The target was HxsD, a His-Xaa-Ser system protein from Burkholderiaceae.

Target sequence (possibly a single domain): MSYKIDFDRGAFQIDVIQKAAYRFIDRMSVEFQLDEKHVHCTLGLNSQEVDHDALIQDFHKEVLDQALRKQVASETESIRHLILARAFSRTGLT

Starting antibody Fv, with VH and VL each numbered sequentially: VH: QVQLVQSGAEVKKPGASVKVSCKASGYTSTHFFIHWVRQAPGQGLEWMGRIDYKHVITKYAPRLQDRVTMTRDTSTSTVYMELSSLRSEDTAVYYCARDEDGDLEYWGQGTTVTVSS VL: DVVMTQSPLSLPVTLGQPASISCKSSQSIDPRFVNNILNWFQQRPGQSPRRLIYWISSRASGVPDRFSGSGSGTDFTLKISRVEAEDVGVYYCMQENYRHSTFGQGTRLEIK

Modelled complex:
Amino acid sequence: MSYKIDFDRGAFQIDVIQKAAYRFIDRMSVEFQLDEKHVHCTLGLNSQEVDHDALIQDFHKEVLDQALRKQVASETESIRHLILARAFSRTGLT
Amino acid sequence: QVQLVQSGAEVKKPGASVKVSCKASGYTSTHFFIHWVRQAPGQGLEWMGRIDYKHVITKYAPRLQDRVTMTRDTSTSTVYMELSSLRSEDTAVYYCARDEDGDLEYWGQGTTVTVSS
Amino acid sequence: DVVMTQSPLSLPVTLGQPASISCKSSQSIDPRFVNNILNWFQQRPGQSPRRLIYWISSRASGVPDRFSGSGSGTDFTLKISRVEAEDVGVYYCMQENYRHSTFGQGTRLEIK
């Protein structure tokens, strides 16, 4: 059984989708291919006693969560570097 | 900061079982895998299995699947690896490693298990 | 079962020179399938292993940029652009799939 889901390339980086898919490594397969506008995901769902709709919904939620994690990390990176630079400057130079 | 603390060294006789614990601290997420990896003296790394902490799904190395069991206890944030029917070849350092996003950065300190007659 | 085969098993290198370690898998690893993952680990003497590379070529957090991974199909390579003294240790490739994971035999890197 397979299910297809598309993500806008402008909104989602491939690494976001890779990280989300890894969390499902034991429950489904994920194949992706890129075209100009989308990341096309093909989910291979097994016949075990898994609610396929719930699993697909959980994957979609995980992709959104990984995208948020990446956005937050990106926005705080320069702040972390500034804080570390200030702490180092204040603690070790005298 | 994430820290994995393993139970202490074990000395066992052939035919016995050993149960090693791995307790996570400094983390609030429950969506991760714990891998178990062992290393016999002077040898390379051998993957034993993994447990999906949230869903309690286990995968075991084919060579060990009849003897290894992995479980977890959410109340103590602890994962266990039990290896039964011990042989001298099972003498090794046993590591747990936490894996969230394919990022196996957090390793326990290792637990030495010695199997001797 | 997937078998991972490393070469060389022993790698003496002069400080400041590049090093290259090969890993071959018995089954193709296709980057379009995120359930087929290739990692590289380092184990320094007396320490727990640490991950250097995941998903063939992505550096783990805190890993210096002199480490790089590459490859496709069945053939994968870890490169160190300039070997430093702290790089001494054993290097392992590892594949992960939905059934199990497998380490290579390890490559011992030493300064000659």

All structures here were predicted, and every verdict on binding was computed from them rather than measured.

## Variant 1: VH H55R and K59N

In the starting design, which was the first baseline, VH H55 lay against target R27 and hydrogen-bonded to it, while VH K59 rested on target D26. With H55R and K59N together, the design ranked far lower. No reliable bound arrangement emerged, so the new contacts were unknown. An arginine beside target R27 may have caused charge repulsion, but the two changes could not be judged separately.

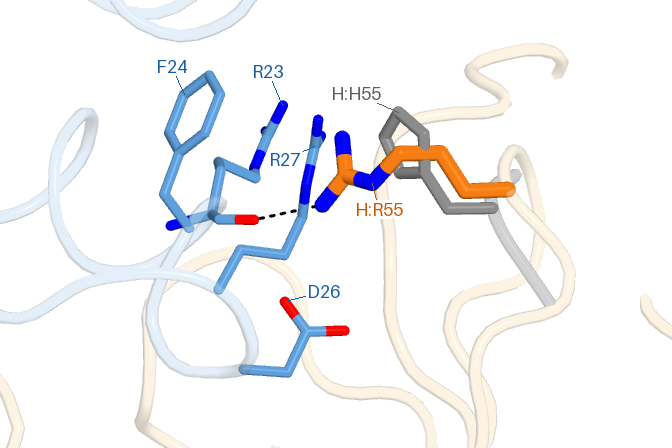
VH H55R near target R23, F24, D26 and R27, with the old side chain in gray, the new one in orange and target residues in blue. The close-ups each come from a single predicted structure, whose polar contacts are dashed; a bond that most other predictions lack is treated as absent in the text.

## Variant 2: VH K59I

VH K59I replaced only the lysine that touched target D26. The modelled interaction got weaker, and again the antibody could not be placed with confidence. Both variants lacking this lysine had lost ground, which suggested that a positive charge near the target aspartate was useful.

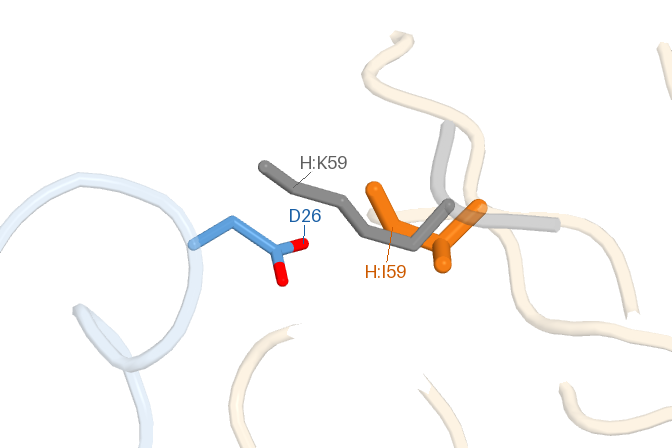
VH K59I beside target D26.

## Variant 3: VH I34M

VH I34M exchanged one hydrophobic residue for another at a CDR-H1 position with no consistent target contact. The ranking was essentially unchanged. Methionine made no lasting contact either, which probably explained why it was tolerated. The baseline kept isoleucine.

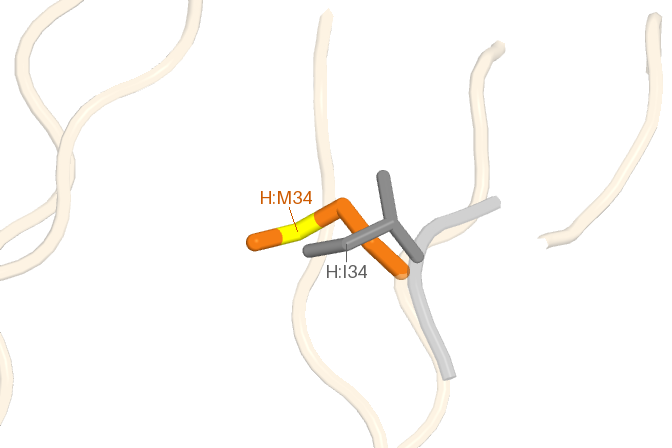
VH I34M, with no target residue near enough to be shown.

## Variant 4: VH G102V

VH G102V added a branched side chain to CDR-H3, where glycine had only grazed target Y22. This variant ranked higher and became the baseline. Valine packed against the tyrosine, and VH H31 gained a hydrogen bond to target E62. The likely benefit was that nonpolar atoms now covered a part of the aromatic ring that glycine could not reach.

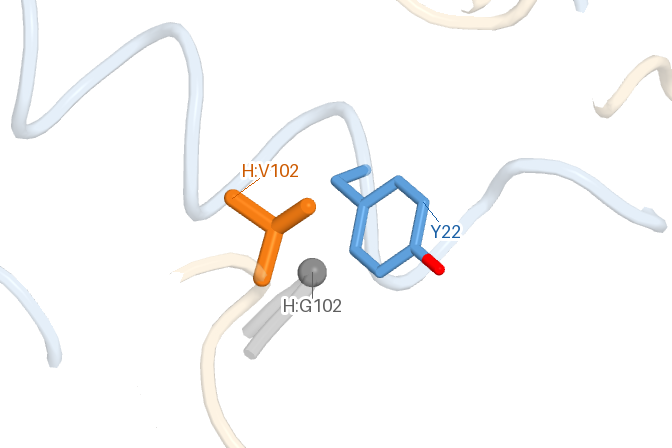
VH G102V beside target Y22.

## Variant 5: VH F33Y

VH F33Y put a hydroxyl on the CDR-H1 ring that sat against target Y22, R23 and I25. The change was predicted to be damaging. Tyrosine hydrogen-bonded to the backbone of those residues but no longer packed against target Y22. In addition, VH R50 lost contact with target I25, and VH D52 came close to the similarly charged target D26. The new bonds apparently did not repay the cost of burying a polar group and disturbing its neighbours.

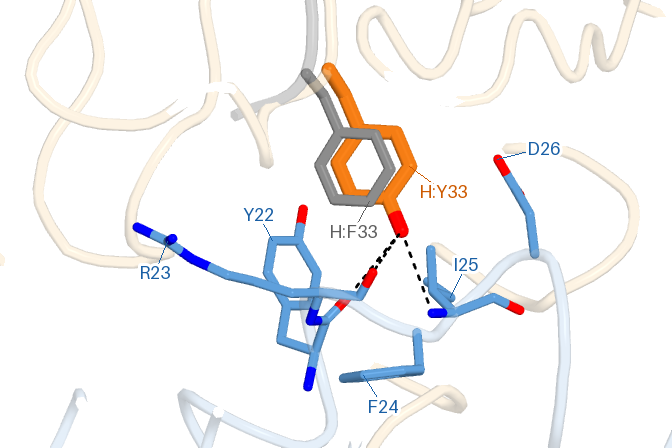
VH F33Y with target Y22, R23, F24, I25 and D26.

## Variant 6: VL N35V and E96G

VL N35V replaced an asparagine that touched target I25 and S29 and hydrogen-bonded to the backbone of target M28. VL E96G removed a glutamate that leaned on target Y22 and hydrogen-bonded to it. The pair ranked below the baseline.

Valine kept only the contact with target I25, and glycine had no stable partner. The neighbouring VL V34 also lost its backbone hydrogen bond to target V30. Losing these polar links probably caused the drop, though each change's share was unclear.

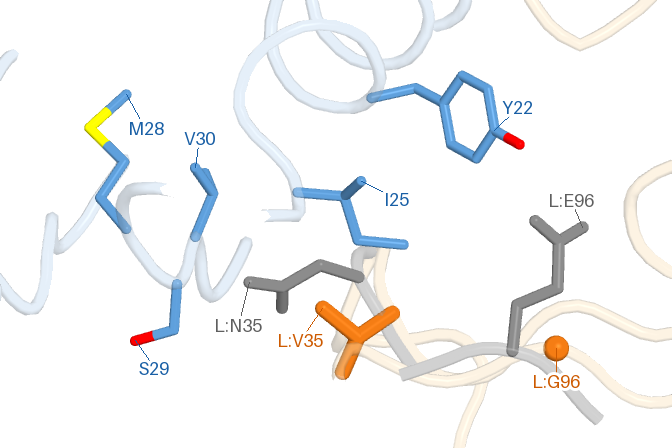
VL N35V and E96G with target Y22, I25, M28, S29 and V30.

## Variant 7: VH V102L

VH V102L lengthened the side chain that had rested against target Y22 since variant 4. The modelled interaction got stronger, and leucine was carried forward.

Leucine stayed on the tyrosine, while VH D103 gained packing with target K19 and VL W55 with target F32. VH H31 lost its backbone hydrogen bond to target R23 and its bond to target E62, and VH R50 lost contact with target I25. Leucine's longer reach may have filled the space better and let nearby residues settle, outweighing those losses.

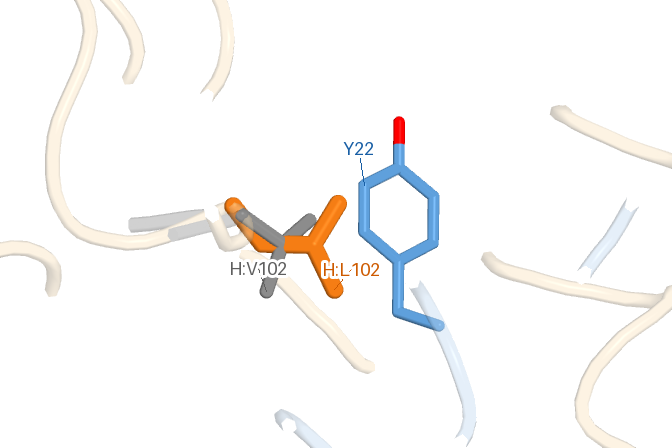
VH V102L beside target Y22.

## Variant 8: VL R32L and N97W

VL R32 formed a salt bridge with target E31 and paired its backbone with that of target F32, whereas VL N97 only brushed target I25. Combining R32L with N97W was predicted to be damaging.

Leucine preserved the backbone bond but could not form the salt bridge, and tryptophan added little contact despite its size. The packing gained in variant 7 disappeared. VH D101 gained a salt bridge to target R23, and VL N35 gained contacts with target I25 and M28. The missing charge pair at target E31 was a plausible cause, but tryptophan's bulk may also have contributed.

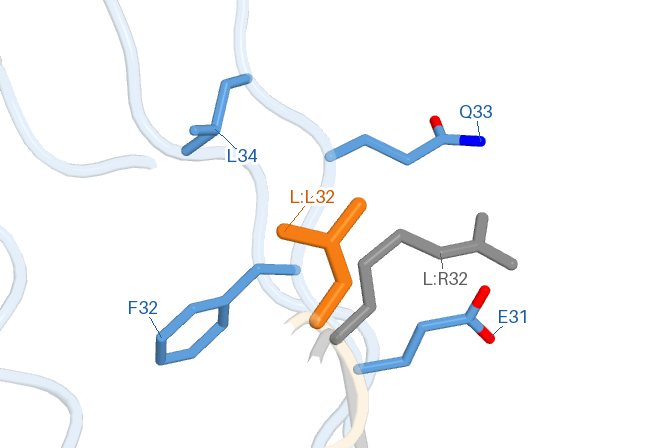
VL R32L with target E31, F32, Q33 and L34.

## Variant 9: VH D103E

VH D103E extended by one carbon the CDR-H3 aspartate that lay against target K19 and formed a salt bridge with it. The variant ranked lower. Glutamate kept both interactions, and VH H31 regained its backbone hydrogen bond to target R23, so the contacts did not explain the result. The longer, more flexible side chain may have been costlier to hold in place.

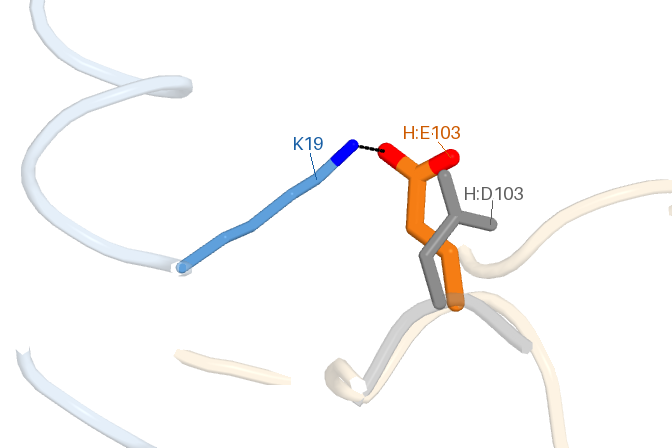
VH D103E beside target K19.

## Variant 10: VH D103Q

VH D103Q replaced the same aspartate, the partner of target K19, with a longer, neutral amide. The modelled interaction weakened relative to the baseline. Glutamine made no persistent target contact, although VH H31 recovered hydrogen bonds to target R23 and E62. The two replacements together suggested that aspartate's short length mattered, with its charge supporting the link to the lysine.

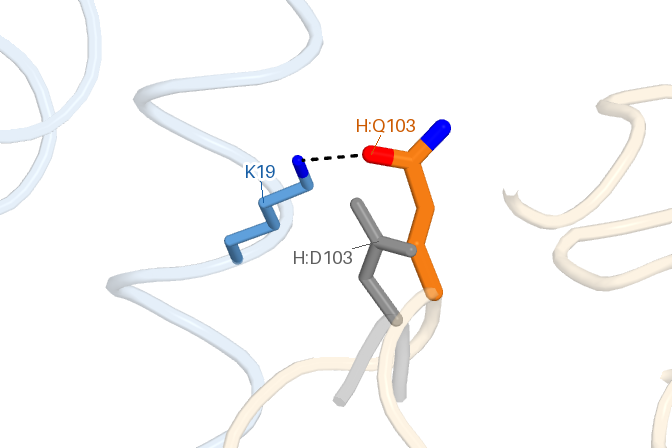
VH D103Q beside target K19.

## Variant 11: VL Y98L

VL Y98L swapped a CDR-L3 tyrosine that skimmed target I25 and D26 for an aliphatic residue. It ranked below the baseline. Leucine gained contact with target M28, which offered no clear reason for the drop. A wholly nonpolar side chain may have been a poor match for this edge of the interface near target D26.

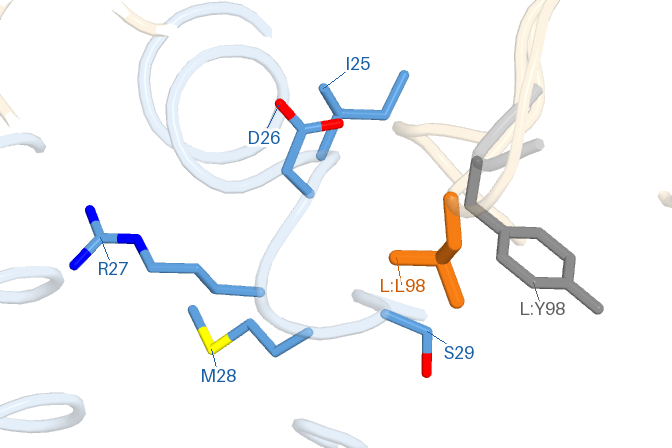
VL Y98L with target I25, D26, R27, M28 and S29.

## Variant 12: VL S58N and Y98S

VL S58N altered a CDR-L2 serine with no regular target contact, and VL Y98S shrank the tyrosine at the fringe of target I25 and D26. The combination was predicted to be advantageous, and both changes entered the baseline.

Asparagine reached target Q18 and hydrogen-bonded to it, while the new serine remained in only marginal contact. The added bond was a plausible source of the gain, but a small polar residue at VL 98 may also have helped. Neither change was tested alone.

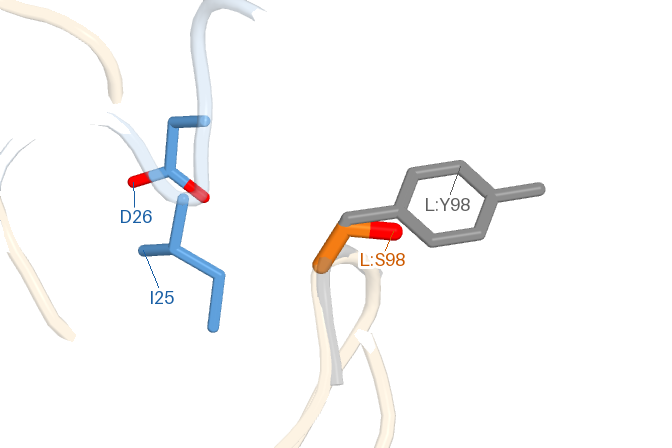
VL Y98S near target I25 and D26.

## Variant 13: VH D52W and VL W55T

VH D52W enlarged a residue that scarcely reached target R27, and VL W55T removed a ring that lay against target Q18 and F32. The modelled interaction became much weaker.

The new tryptophan met target R23, but VH H31 lost its packing there, and VH H55 lost both its packing and its hydrogen bond with target R27. Threonine still touched target Q18 but not F32. Crowding in VH and lost packing in VL probably compounded each other.

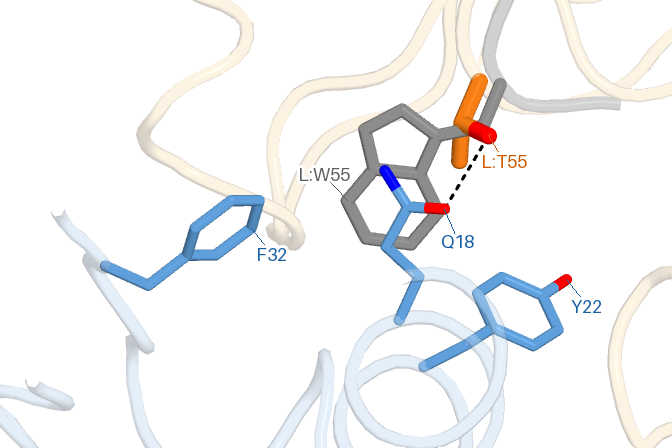
VL W55T with target Q18, Y22 and F32.

## Variant 14: VH L102I and VL F33R

VH L102I moved the branch point of the side chain on target Y22, and VL F33R replaced a ring resting on target E31. Together they ranked lower than the baseline.

Isoleucine still covered the tyrosine. The new arginine touched target E31 and formed a salt bridge with it, but VL R32 lost its own, so one charge pair merely replaced another. VL V34 also lost contact with target I25, and contacts around target K19 and R23 shifted. Competition between the adjacent arginines, a poorer fit of isoleucine, or both could have been responsible.

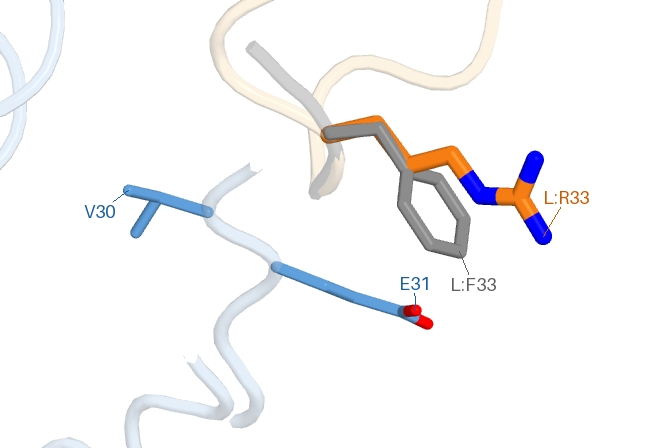
VL F33R near target V30 and E31.

## Variant 15: VH L104Q and VL W55D

VH L104Q replaced a leucine in glancing contact with target R69, and VL W55D put an acid in place of the tryptophan on target Q18 and F32. The pair was predicted to be severely damaging.

Glutamine found no steady partner, and aspartate hydrogen-bonded to target Q18 without reproducing the ring's packing. The hydrogen bonds from VL N58 to target Q18 and from VH D101 to target Q66 vanished, as did the contact of VL V34 with target I25. Loss of the broad aromatic surface was a likely contributor, though the VH change may also have unsettled CDR-H3.

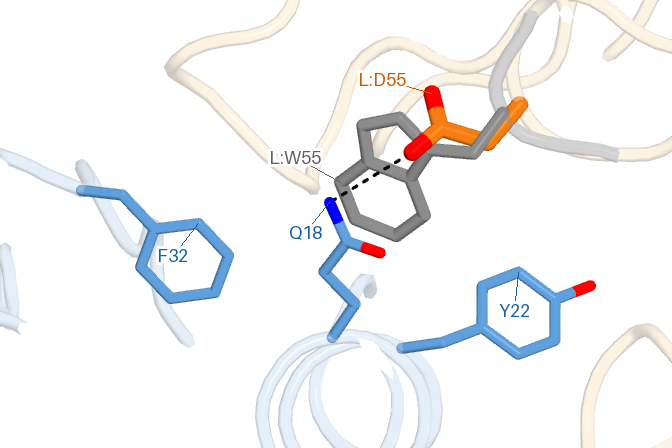
VL W55D with target Q18, Y22 and F32.

## Variant 16: VL P31I and W55T

VL P31I and W55T changed two residues facing target Q18 and F32, which the proline touched lightly and the tryptophan closely. This variant ranked lower.

Isoleucine remained peripheral. Threonine touched and hydrogen-bonded to target Q18 but did not reach F32, and VL V34 lost contact with target I25. Every variant without VL W55 had fallen behind, pointing to a role for its ring, although each carried a second change. The steeper fall in variant 13 hinted that VH D52W had imposed its own penalty.

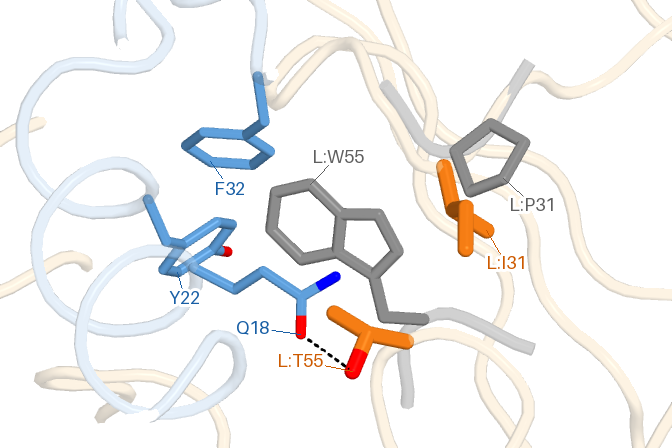
VL W55T and P31I with target Q18, Y22 and F32.

## Variant 17: VL E96I

VL E96I substituted a nonpolar residue for the glutamate that packed against and hydrogen-bonded to target Y22. The modelled interaction got far weaker.

Isoleucine hardly met target Y22 or I25. CDR-H3 gained salt bridges to target R23 and packing with target K19, but VH D103 lost its salt bridge to that lysine. VL V34 and N58 also lost their links to target I25 and Q18, respectively. As variant 6 had hinted, the glutamate probably served as an acceptor for the tyrosine's hydroxyl and helped align the wider interface.

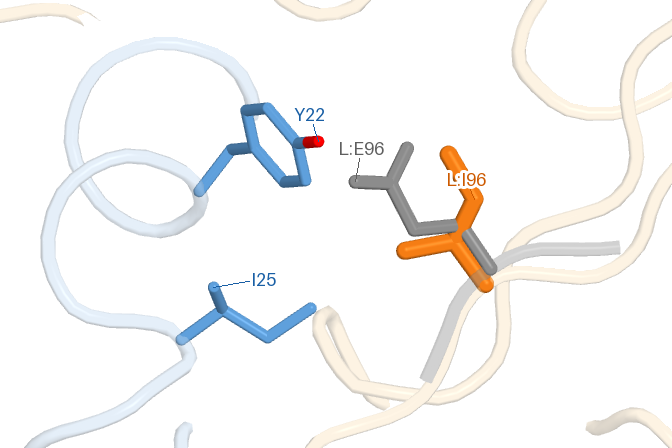
VL E96I near target Y22 and I25.

## The final design

Variant 12 was the best overall and ranked far higher than the start. It carried VH G102L, reached by way of valine, together with VL S58N and Y98S, and its interface was predicted with confidence.

Final sequences: VH: QVQLVQSGAEVKKPGASVKVSCKASGYTSTHFFIHWVRQAPGQGLEWMGRIDYKHVITKYAPRLQDRVTMTRDTSTSTVYMELSSLRSEDTAVYYCARDEDLDLEYWGQGTTVTVSS VL: DVVMTQSPLSLPVTLGQPASISCKSSQSIDPRFVNNILNWFQQRPGQSPRRLIYWISNRASGVPDRFSGSGSGTDFTLKISRVEAEDVGVYYCMQENSRHSTFGQGTRLEIK

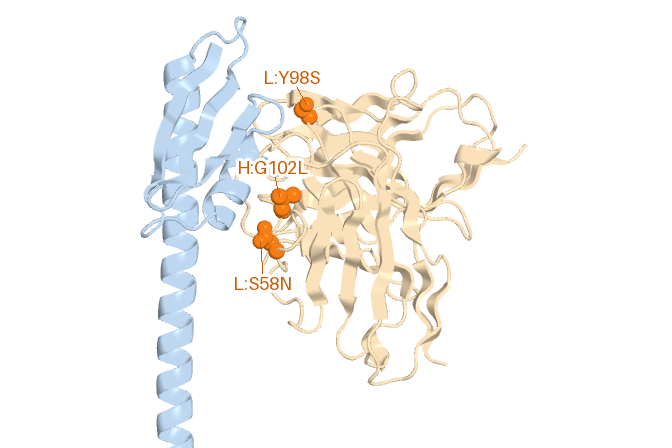
The whole final complex, with the target in pale blue, the binder in pale orange and side chains that differ from the start as orange spheres.

## What the predictions favored

The predictions favored a binder that surrounded target Y22 with both nonpolar surface and hydrogen-bond partners. VH F33, VH L102 and VL I37 supplied the former, and VH H35, VH D99 and VL E96 the latter. Single changes supported leucine over valine over glycine at VH 102, phenylalanine over tyrosine at VH 33, and glutamate over isoleucine at VL 96.

Around that core, the preferred designs matched the target's charges, with a short acid at VH 103 for target K19, basic VH R50 and K59 near target D26, and VL R32 for target E31. Paired changes gave less direct support for histidine at VH 55 against target R27, tryptophan at VL 55 across target Q18 and F32, and asparagine at VL 58 combined with serine at VL 98.

The predictions disfavored removing the polar partner of target Y22 at VL 96, lengthening VH 103 and placing an aliphatic residue at VH 59 or VL 98. Variants that shrank VL 55, added bulk at VH 52 or introduced arginine at VH 55 or VL 33 also ranked lower. A new hydrogen bond or salt bridge was generally not enough when it came at the expense of existing contacts.